# What does the four helix bundle protein from Bacteroidota ask of a binder?

Glu109 is the only acidic residue in a stretch of target surface rich in lysine. Around it lie Lys14, Lys99, Lys113 and Lys120, with an oily strip formed by Leu105, Ile106 and Tyr112. A binder here has to deal with both charge and grease. The target is a four helix bundle protein from Bacteroidota, and the sequence shown may be one domain of it.

Target sequence: MNNEQMSNNIILDKTYSFAVLMVRRSQKLVSEKKEYVLSKQILRSGTSIGANTEEAVGGISKKDFIAKLSIAYKEARETKYWLRILKDTGYISENEFQKYYTQSLILQEAIYKRECQTTKHI

The structures and outcomes below all come from model predictions; none was measured in an experiment.

The binder is a small helical protein that meets the target with two helices. In the starting model, helix 1 sets Asp2, Asp6, Glu13 and Asp27 against target lysines, while Phe9, Tyr12 and Ala16 pack on the oily strip and its surroundings. Helix 2 adds Arg58, which pairs with the target's Glu109, and Leu62 and Leu65, which rest on the target's Tyr112.

Starting binder sequence: SDEELDGLFEAYEAAAQNHMDKSSAHDDAEAAGGLTDEDRAGLKQNIKDAFKEMMKKRKEFLEELAKQ

Folding the sequences together gives this model.
């Protein structure tokens, strides 16, 4: 496995694991808090990070790769926005917020690093 | 270099993990019970300190990324 494949596997694994966490958190917002609107927003944005990363890796050109990672980056930023709202309205605890926010920020910067490294080699 | 960026990102990831660990330690201590107000303040300060260190590592990473 070359360095490009290892880098892609790492980011795919991280974004997938985060997507699963977002599904689980969305389910709890519905079942425990009866919150049906913000739960859909964070579900969509939180799982779209990985979905767009999968599309990037599956693409046929470096331009497609960068374009799809840019979308994934924006989805990570949007997910952090929803997490702040959920914390500030009392739907998630401060400590849950800290953990999810930190994970989303790490994903955002991992995606950005990968974009920059790809652009550097064009 | 990619090696320099990878090293700085790993340091950032480690600091991020420590920050999440401090949050979990606070949760675990609350679940165990018996915390004083002083205990809670200390645990919360640990989270704040870990967050500051994480953001410092993030800044170092981003500064190096901008040079590349």

Each design below makes one swap in the best design so far and is compared with it.

## K59E

Does binding survive K59E intact?

Result: Yes, predicted binding is essentially unchanged, and the best design so far stays as it was. Lys59 sits on the binder's helix 2 and has no steady contact with the target; Glu59 has none either. Nearby, the binder's Met55 now packs on the target's Leu105, with no visible benefit. Reversing a charge probably matters little here because the side chain doesn't engage the target.

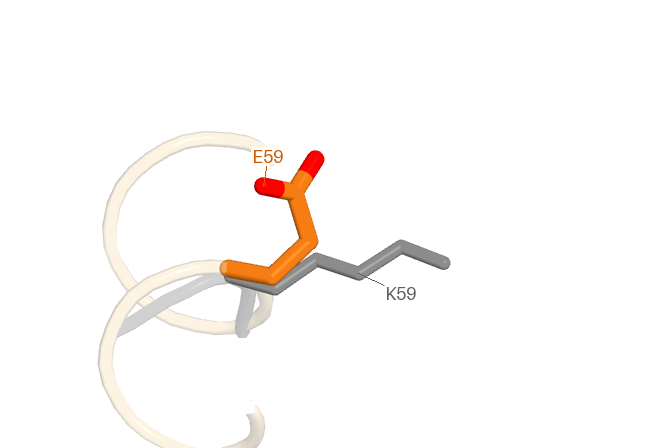
Close-up of K59E, with the old side chain gray and the new one orange; no target residue is close enough to be drawn in blue. These views use one predicted model apiece and draw its polar contacts as dashes; the discussion ignores those that don't recur across predictions.

## H26Q

I would be grateful to learn whether the H26Q variant is expected to keep, gain or lose binding to the target.

Result: It is likely to keep it, at about the same level, so the swap is not carried forward. His26, near the end of the binder's helix 1, hydrogen-bonds to the target's Asn95, and Gln26 does the same. The binder's Asp27 gives up its packing on Asn95. Both side chains are polar and can hydrogen-bond, which probably explains why one can stand in for the other.

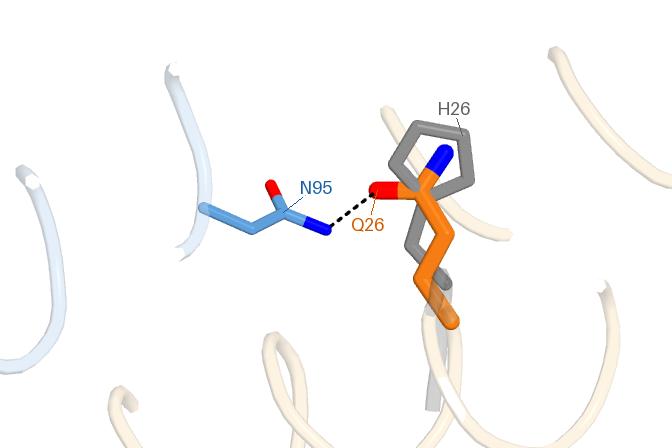
Close-up of H26Q beside the target's Asn95.

## E13P

Estimate whether E13P improves, impairs, or maintains binding.

Result: It likely impairs binding, and by a large margin, so the best design so far keeps Glu13. That residue lies within the binder's helix 1 and forms a salt bridge with the target's Lys14. With Pro13, the model no longer settles on a reliable way for the two proteins to dock. The swap removes the negative charge, but proline also tends to break helices, and that is probably the larger problem in a helix that carries so much of the interface.

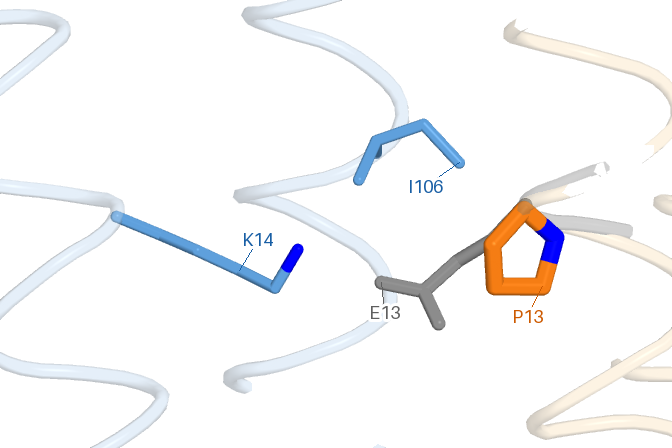
Close-up of E13P, the variant laid onto the earlier design's pose, with the target's Lys14 and Ile106.

## L5F

Would the L5F variant be preferred over the best design so far for engaging the target?

Result: No, the reference is predicted to bind far better, and Leu5 stays. Leu5, early in the binder's helix 1, only grazes the target's Lys113 and Gln117. Phe5 packs on Lys113, which looks like a gain, but two contacts disappear elsewhere: Asp2's hydrogen bond to the target's Gln117 and Leu62's packing on the target's Tyr112. The bulkier ring may disturb its surroundings, though the contacts alone don't account for so large a drop.

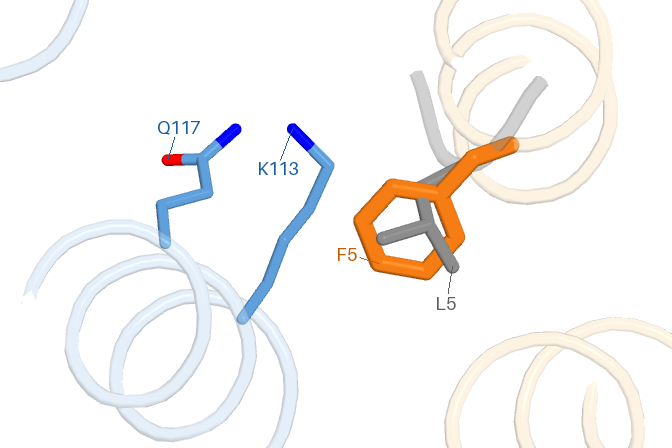
Close-up of L5F with the target's Lys113 and Gln117.

## I47H

Does I47H reduce the binder's affinity for the target?

Result: No, predicted affinity seems steady, and the swap is not carried forward. Ile47, on the binder's helix 2, sits at the fringe near the target's Asn95. His47 packs on the target's Gln98 instead. Around it, Ser23 exchanges a backbone hydrogen bond to Asn95 for one from its side chain and stops packing there, while Asp2 loses its hydrogen bond to Gln117. The new contact and the losses may roughly offset each other.

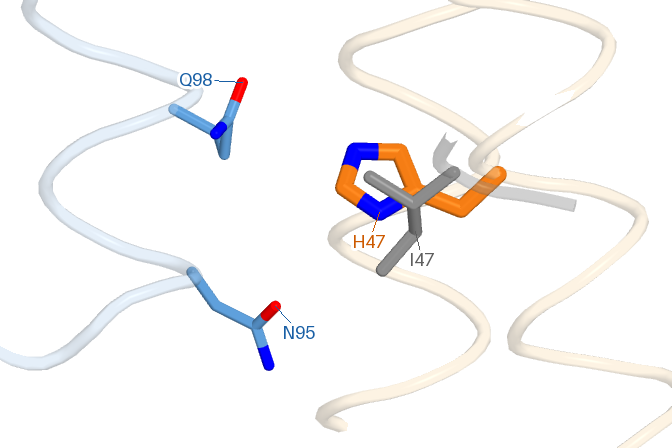
Close-up of I47H with the target's Asn95 and Gln98.

## S23L

Classify the effect of S23L on interface affinity: enhancing, neutral, or detrimental?

Result: Enhancing, by prediction, and plainly so; Leu23 is carried forward into the best design so far. Ser23, on the binder's helix 1, offers a backbone hydrogen bond to the target's Asn95 and packs on Asn95 and Lys99. Leu23 gives up that hydrogen bond but packs on Asn95, Gln98 and Lys99. The binder's Ser24 also gains a hydrogen bond to Lys99, and Met55 packs on Leu105, while His19 no longer packs on Gln98. The larger, nonpolar side chain probably helps by covering more of the target's surface.

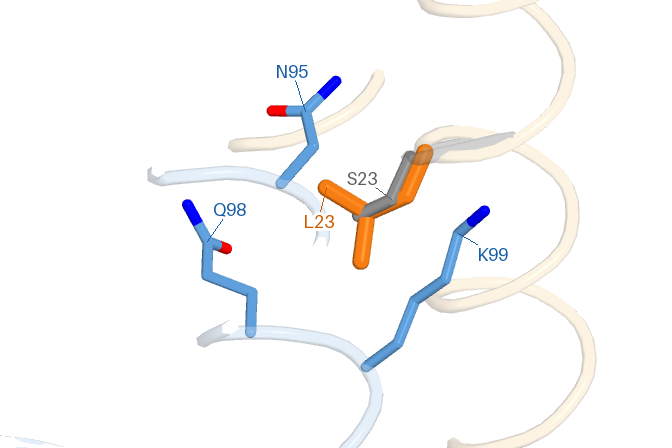
Close-up of S23L with the target's Asn95, Gln98 and Lys99.

## K48S

Does binding survive K48S intact?

Result: Yes, it is predicted to hold at about the same level, and the best design so far, now with Leu23, is unchanged. Lys48 lies on the binder's helix 2 without a steady contact to the target, and Ser48 makes none either. The binder's Met55 loses its packing on the target's Leu105, apparently at little cost. A shorter, uncharged side chain is probably tolerated because this position takes no direct part in the interface.

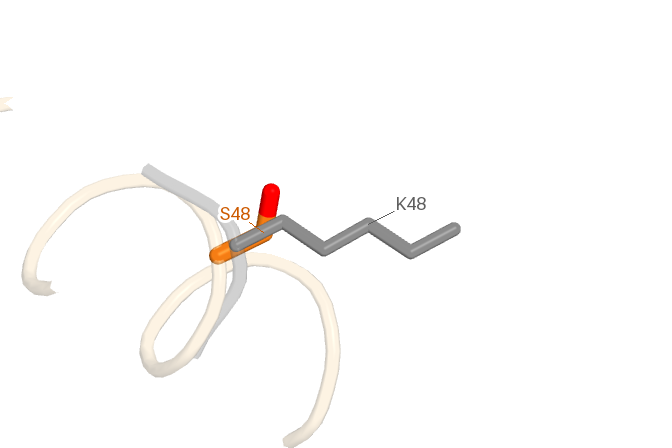
Close-up of K48S; no target residue is close enough to be drawn.

## D2P

I would be grateful to learn whether the D2P variant is expected to keep, gain or lose binding to the target.

Result: It is likely to keep it, with little change either way, so Asp2 remains. Asp2, at the start of the binder's helix 1, hydrogen-bonds to the target's Gln117 and His121, packs on Gln117 and forms a salt bridge with Lys120. Pro2 has no steady contact with the target. In partial exchange, the binder's Leu5 packs on Lys113, and Gln68 still reaches Lys120, now through its backbone. Proline is usually easier to accommodate at a helix's beginning than in its middle, which may be why this one does little harm.

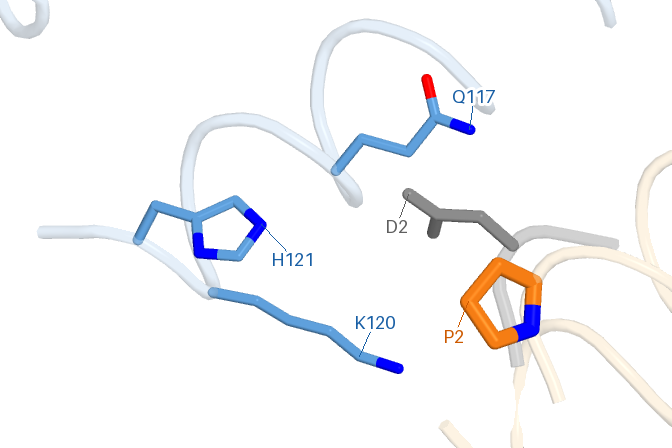
Close-up of D2P with the target's Gln117, Lys120 and His121.

## R58F

Estimate whether R58F improves, impairs, or maintains binding.

Result: It likely impairs binding severely, and Arg58 is kept. On the binder's helix 2, Arg58 packs on the target's Leu105 and forms a salt bridge with Glu109. With Phe58, the predicted docking is no longer dependable, so there are no new contacts to trust. Phenylalanine is nonpolar and cannot pair with Glu109's negative charge, and losing that partnership is a likely reason for the collapse.

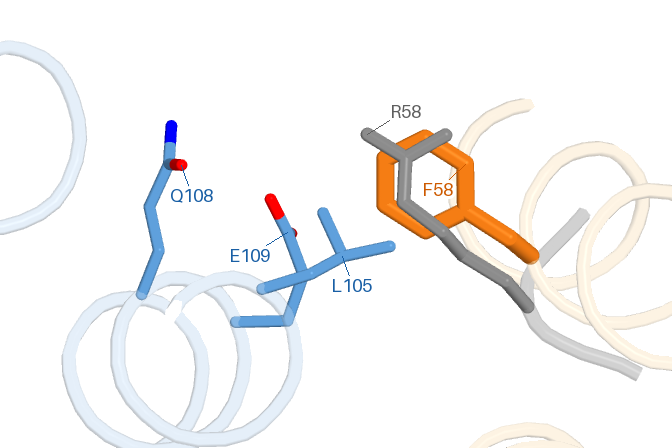
Close-up of R58F with the target's Leu105, Gln108 and Glu109.

## L23Q

Would the L23Q variant be preferred over the best design so far for engaging the target?

Result: No, the reference is predicted to bind far better, so Leu23 stays. Leu23 packs on the target's Asn95, Gln98 and Lys99. Gln23 only skims Asn95 and Gln98, and the binder's Leu62 also loses its packing on Tyr112. Glutamine is no smaller than leucine, so bulk alone doesn't secure this spot; a nonpolar character probably matters too. That fits the earlier comparison, in which leucine also outranks serine.

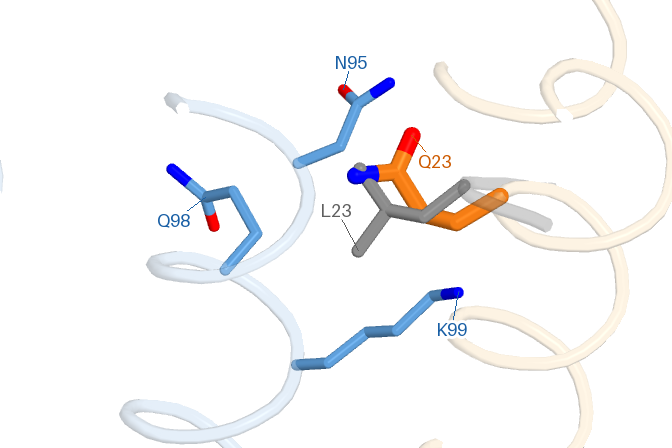
Close-up of L23Q with the target's Asn95, Gln98 and Lys99.

## A16V

Does A16V reduce the binder's affinity for the target?

Result: No, predicted affinity seems steady, and Ala16 is retained. Ala16, on the binder's helix 1, packs on the target's Ile106; Val16 reaches Thr102 as well. The binder's Leu5 gains packing on Lys113 and Gln117, and Phe9 moves its packing from Glu109 to Ile106. Against that, His19 loses its hydrogen bonds to Gln98 and Thr102. The slightly larger nonpolar side chain fits, but its extra packing is probably offset by the lost polar contacts.

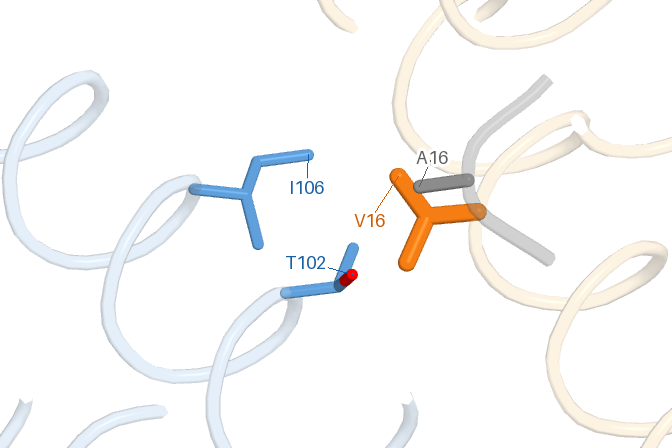
Close-up of A16V with the target's Thr102 and Ile106.

## D27R

Classify the effect of D27R on interface affinity: enhancing, neutral, or detrimental?

Result: Detrimental, by prediction, and strongly so; Asp27 stays. Near the end of the binder's helix 1, Asp27 hydrogen-bonds to and packs on the target's Asn95 and forms a salt bridge with Lys99. With Arg27, the whole binder is modelled in a different pose, and the new side chain comes only marginally near the target's Glu94. Putting a positive charge where Lys99 had a negative partner probably drives the two apart.

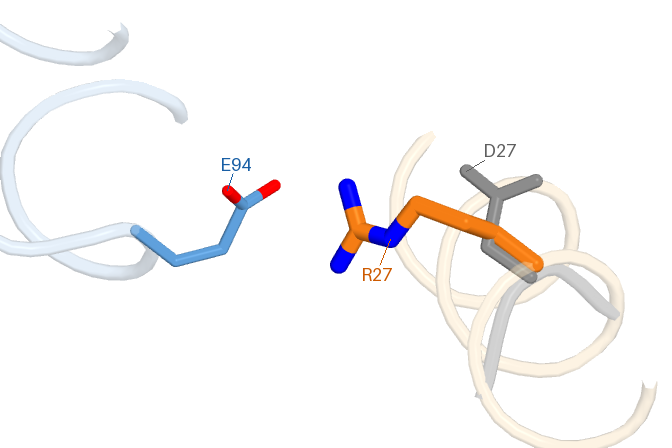
Close-up of D27R, the old binder laid onto the new pose, with the target's Glu94.

## D6T

Does binding survive D6T intact?

Result: Yes, predicted binding is about the same, and the best design so far keeps Asp6. Asp6 sits on the binder's helix 1 and forms a salt bridge with the target's Lys113. Thr6 is uncharged and has only a glancing contact with that lysine. The prediction therefore gives this salt bridge little weight by itself, perhaps because the neighboring contacts hold the helix in place.

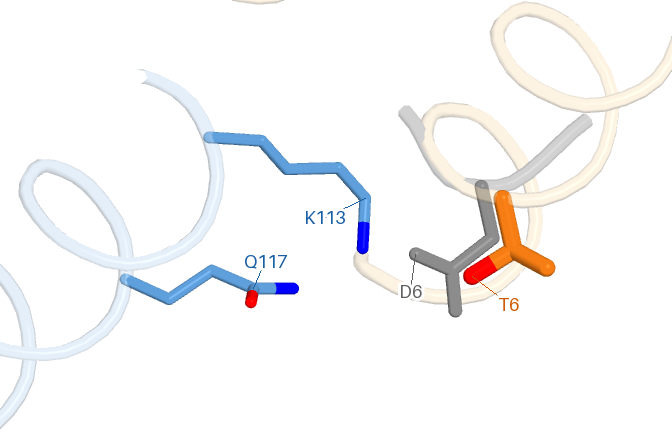
Close-up of D6T with the target's Lys113 and Gln117.

## D27N

I would be grateful to learn whether the D27N variant is expected to keep, gain or lose binding to the target.

Result: It is likely to keep it, at much the same strength, so the swap is not carried forward. Asn27 retains the hydrogen bond to the target's Asn95 but loses the packing there and the salt bridge with Lys99. The binder's Ser24 also loses its hydrogen bond to Lys99, while His19 gains packing on Gln98. Unlike arginine, asparagine is neutral and adds no repulsion toward Lys99, which probably explains why it is tolerated at this position.

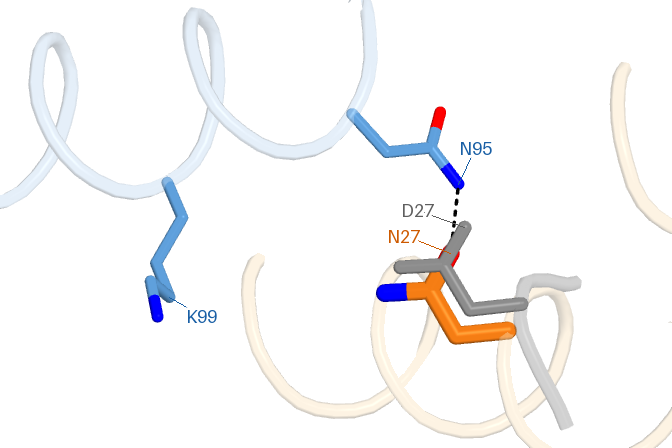
Close-up of D27N with the target's Asn95 and Lys99.

## Y12F

Estimate whether Y12F improves, impairs, or maintains binding.

Result: It likely improves binding, by a plain margin, and Phe12 joins Leu23 in the best design so far. Tyr12, on the binder's helix 1, packs on the target's Ile106 and Glu109. Phe12 keeps both and adds Leu105. The binder's Glu13 gains packing on Ile106, while Met55 lets go of Leu105. Phenylalanine is tyrosine without the polar hydroxyl, so it probably suits this oily strip better.

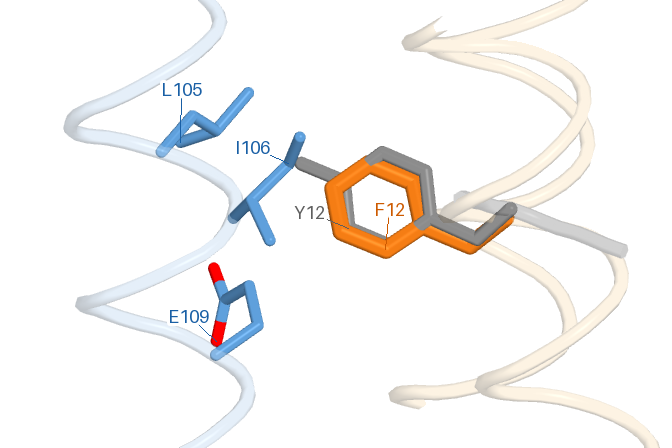
Close-up of Y12F with the target's Leu105, Ile106 and Glu109.

## L65M

Would the L65M variant be preferred over the best design so far for engaging the target?

Result: No; neither is predicted to bind better, and Leu65 stays. Leu65, toward the end of the binder's helix 2, packs on the target's Tyr112 and Cys116. Met65 keeps both and adds Lys113, while the binder's Asp2 loses its hydrogen bond to Gln117. Both side chains are nonpolar and of similar size, which probably makes them interchangeable here.

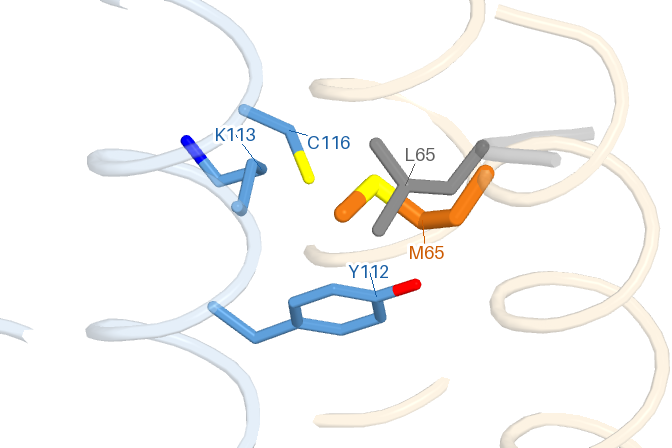
Close-up of L65M with the target's Tyr112, Lys113 and Cys116.

## Which design stands at the end?

The overall best is the starting binder with two swaps, S23L and Y12F. It is predicted to bind far better than the start, and its modelled interface is a confident one.

Final binder sequence: SDEELDGLFEAFEAAAQNHMDKLSAHDDAEAAGGLTDEDRAGLKQNIKDAFKEMMKKRKEFLEELAKQ

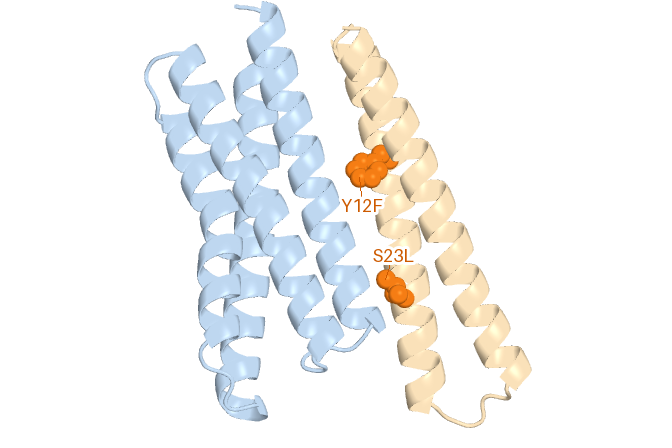
The whole final complex, with the target pale blue, the binder pale orange, and the side chains that differ from the start as orange spheres.

## What does this target want from a binder?

The predictions favor nonpolar side chains at two places on the binder's helix 1. Position 12 faces the target's Leu105, Ile106 and Glu109, where phenylalanine outranks tyrosine. Position 23 faces Asn95, Gln98 and Lys99, where leucine outranks both serine and glutamine. Position 16 accepts alanine or valine against Ile106, and position 65 on helix 2 accepts leucine or methionine against Tyr112 and Cys116.

Charge appears to matter unevenly. Arginine at position 58, paired with the target's Glu109, is worth keeping, though phenylalanine is the only alternative tested. At position 27, aspartate and asparagine both serve beside Asn95 and Lys99, but arginine is best avoided. The acids at positions 2 and 6 can each be replaced singly at little predicted cost; losing both together is untested.

The predictions also warn against proline at position 13, within helix 1, and phenylalanine at position 5, even though the latter gains a contact. Positions 48 and 59 make no steady contact and tolerate the swaps tried, so they offer room for change. A new contact is not a gain in itself: Met55's packing on Leu105 comes and goes without tracking the outcome. What counts is whether the whole interface holds together around it.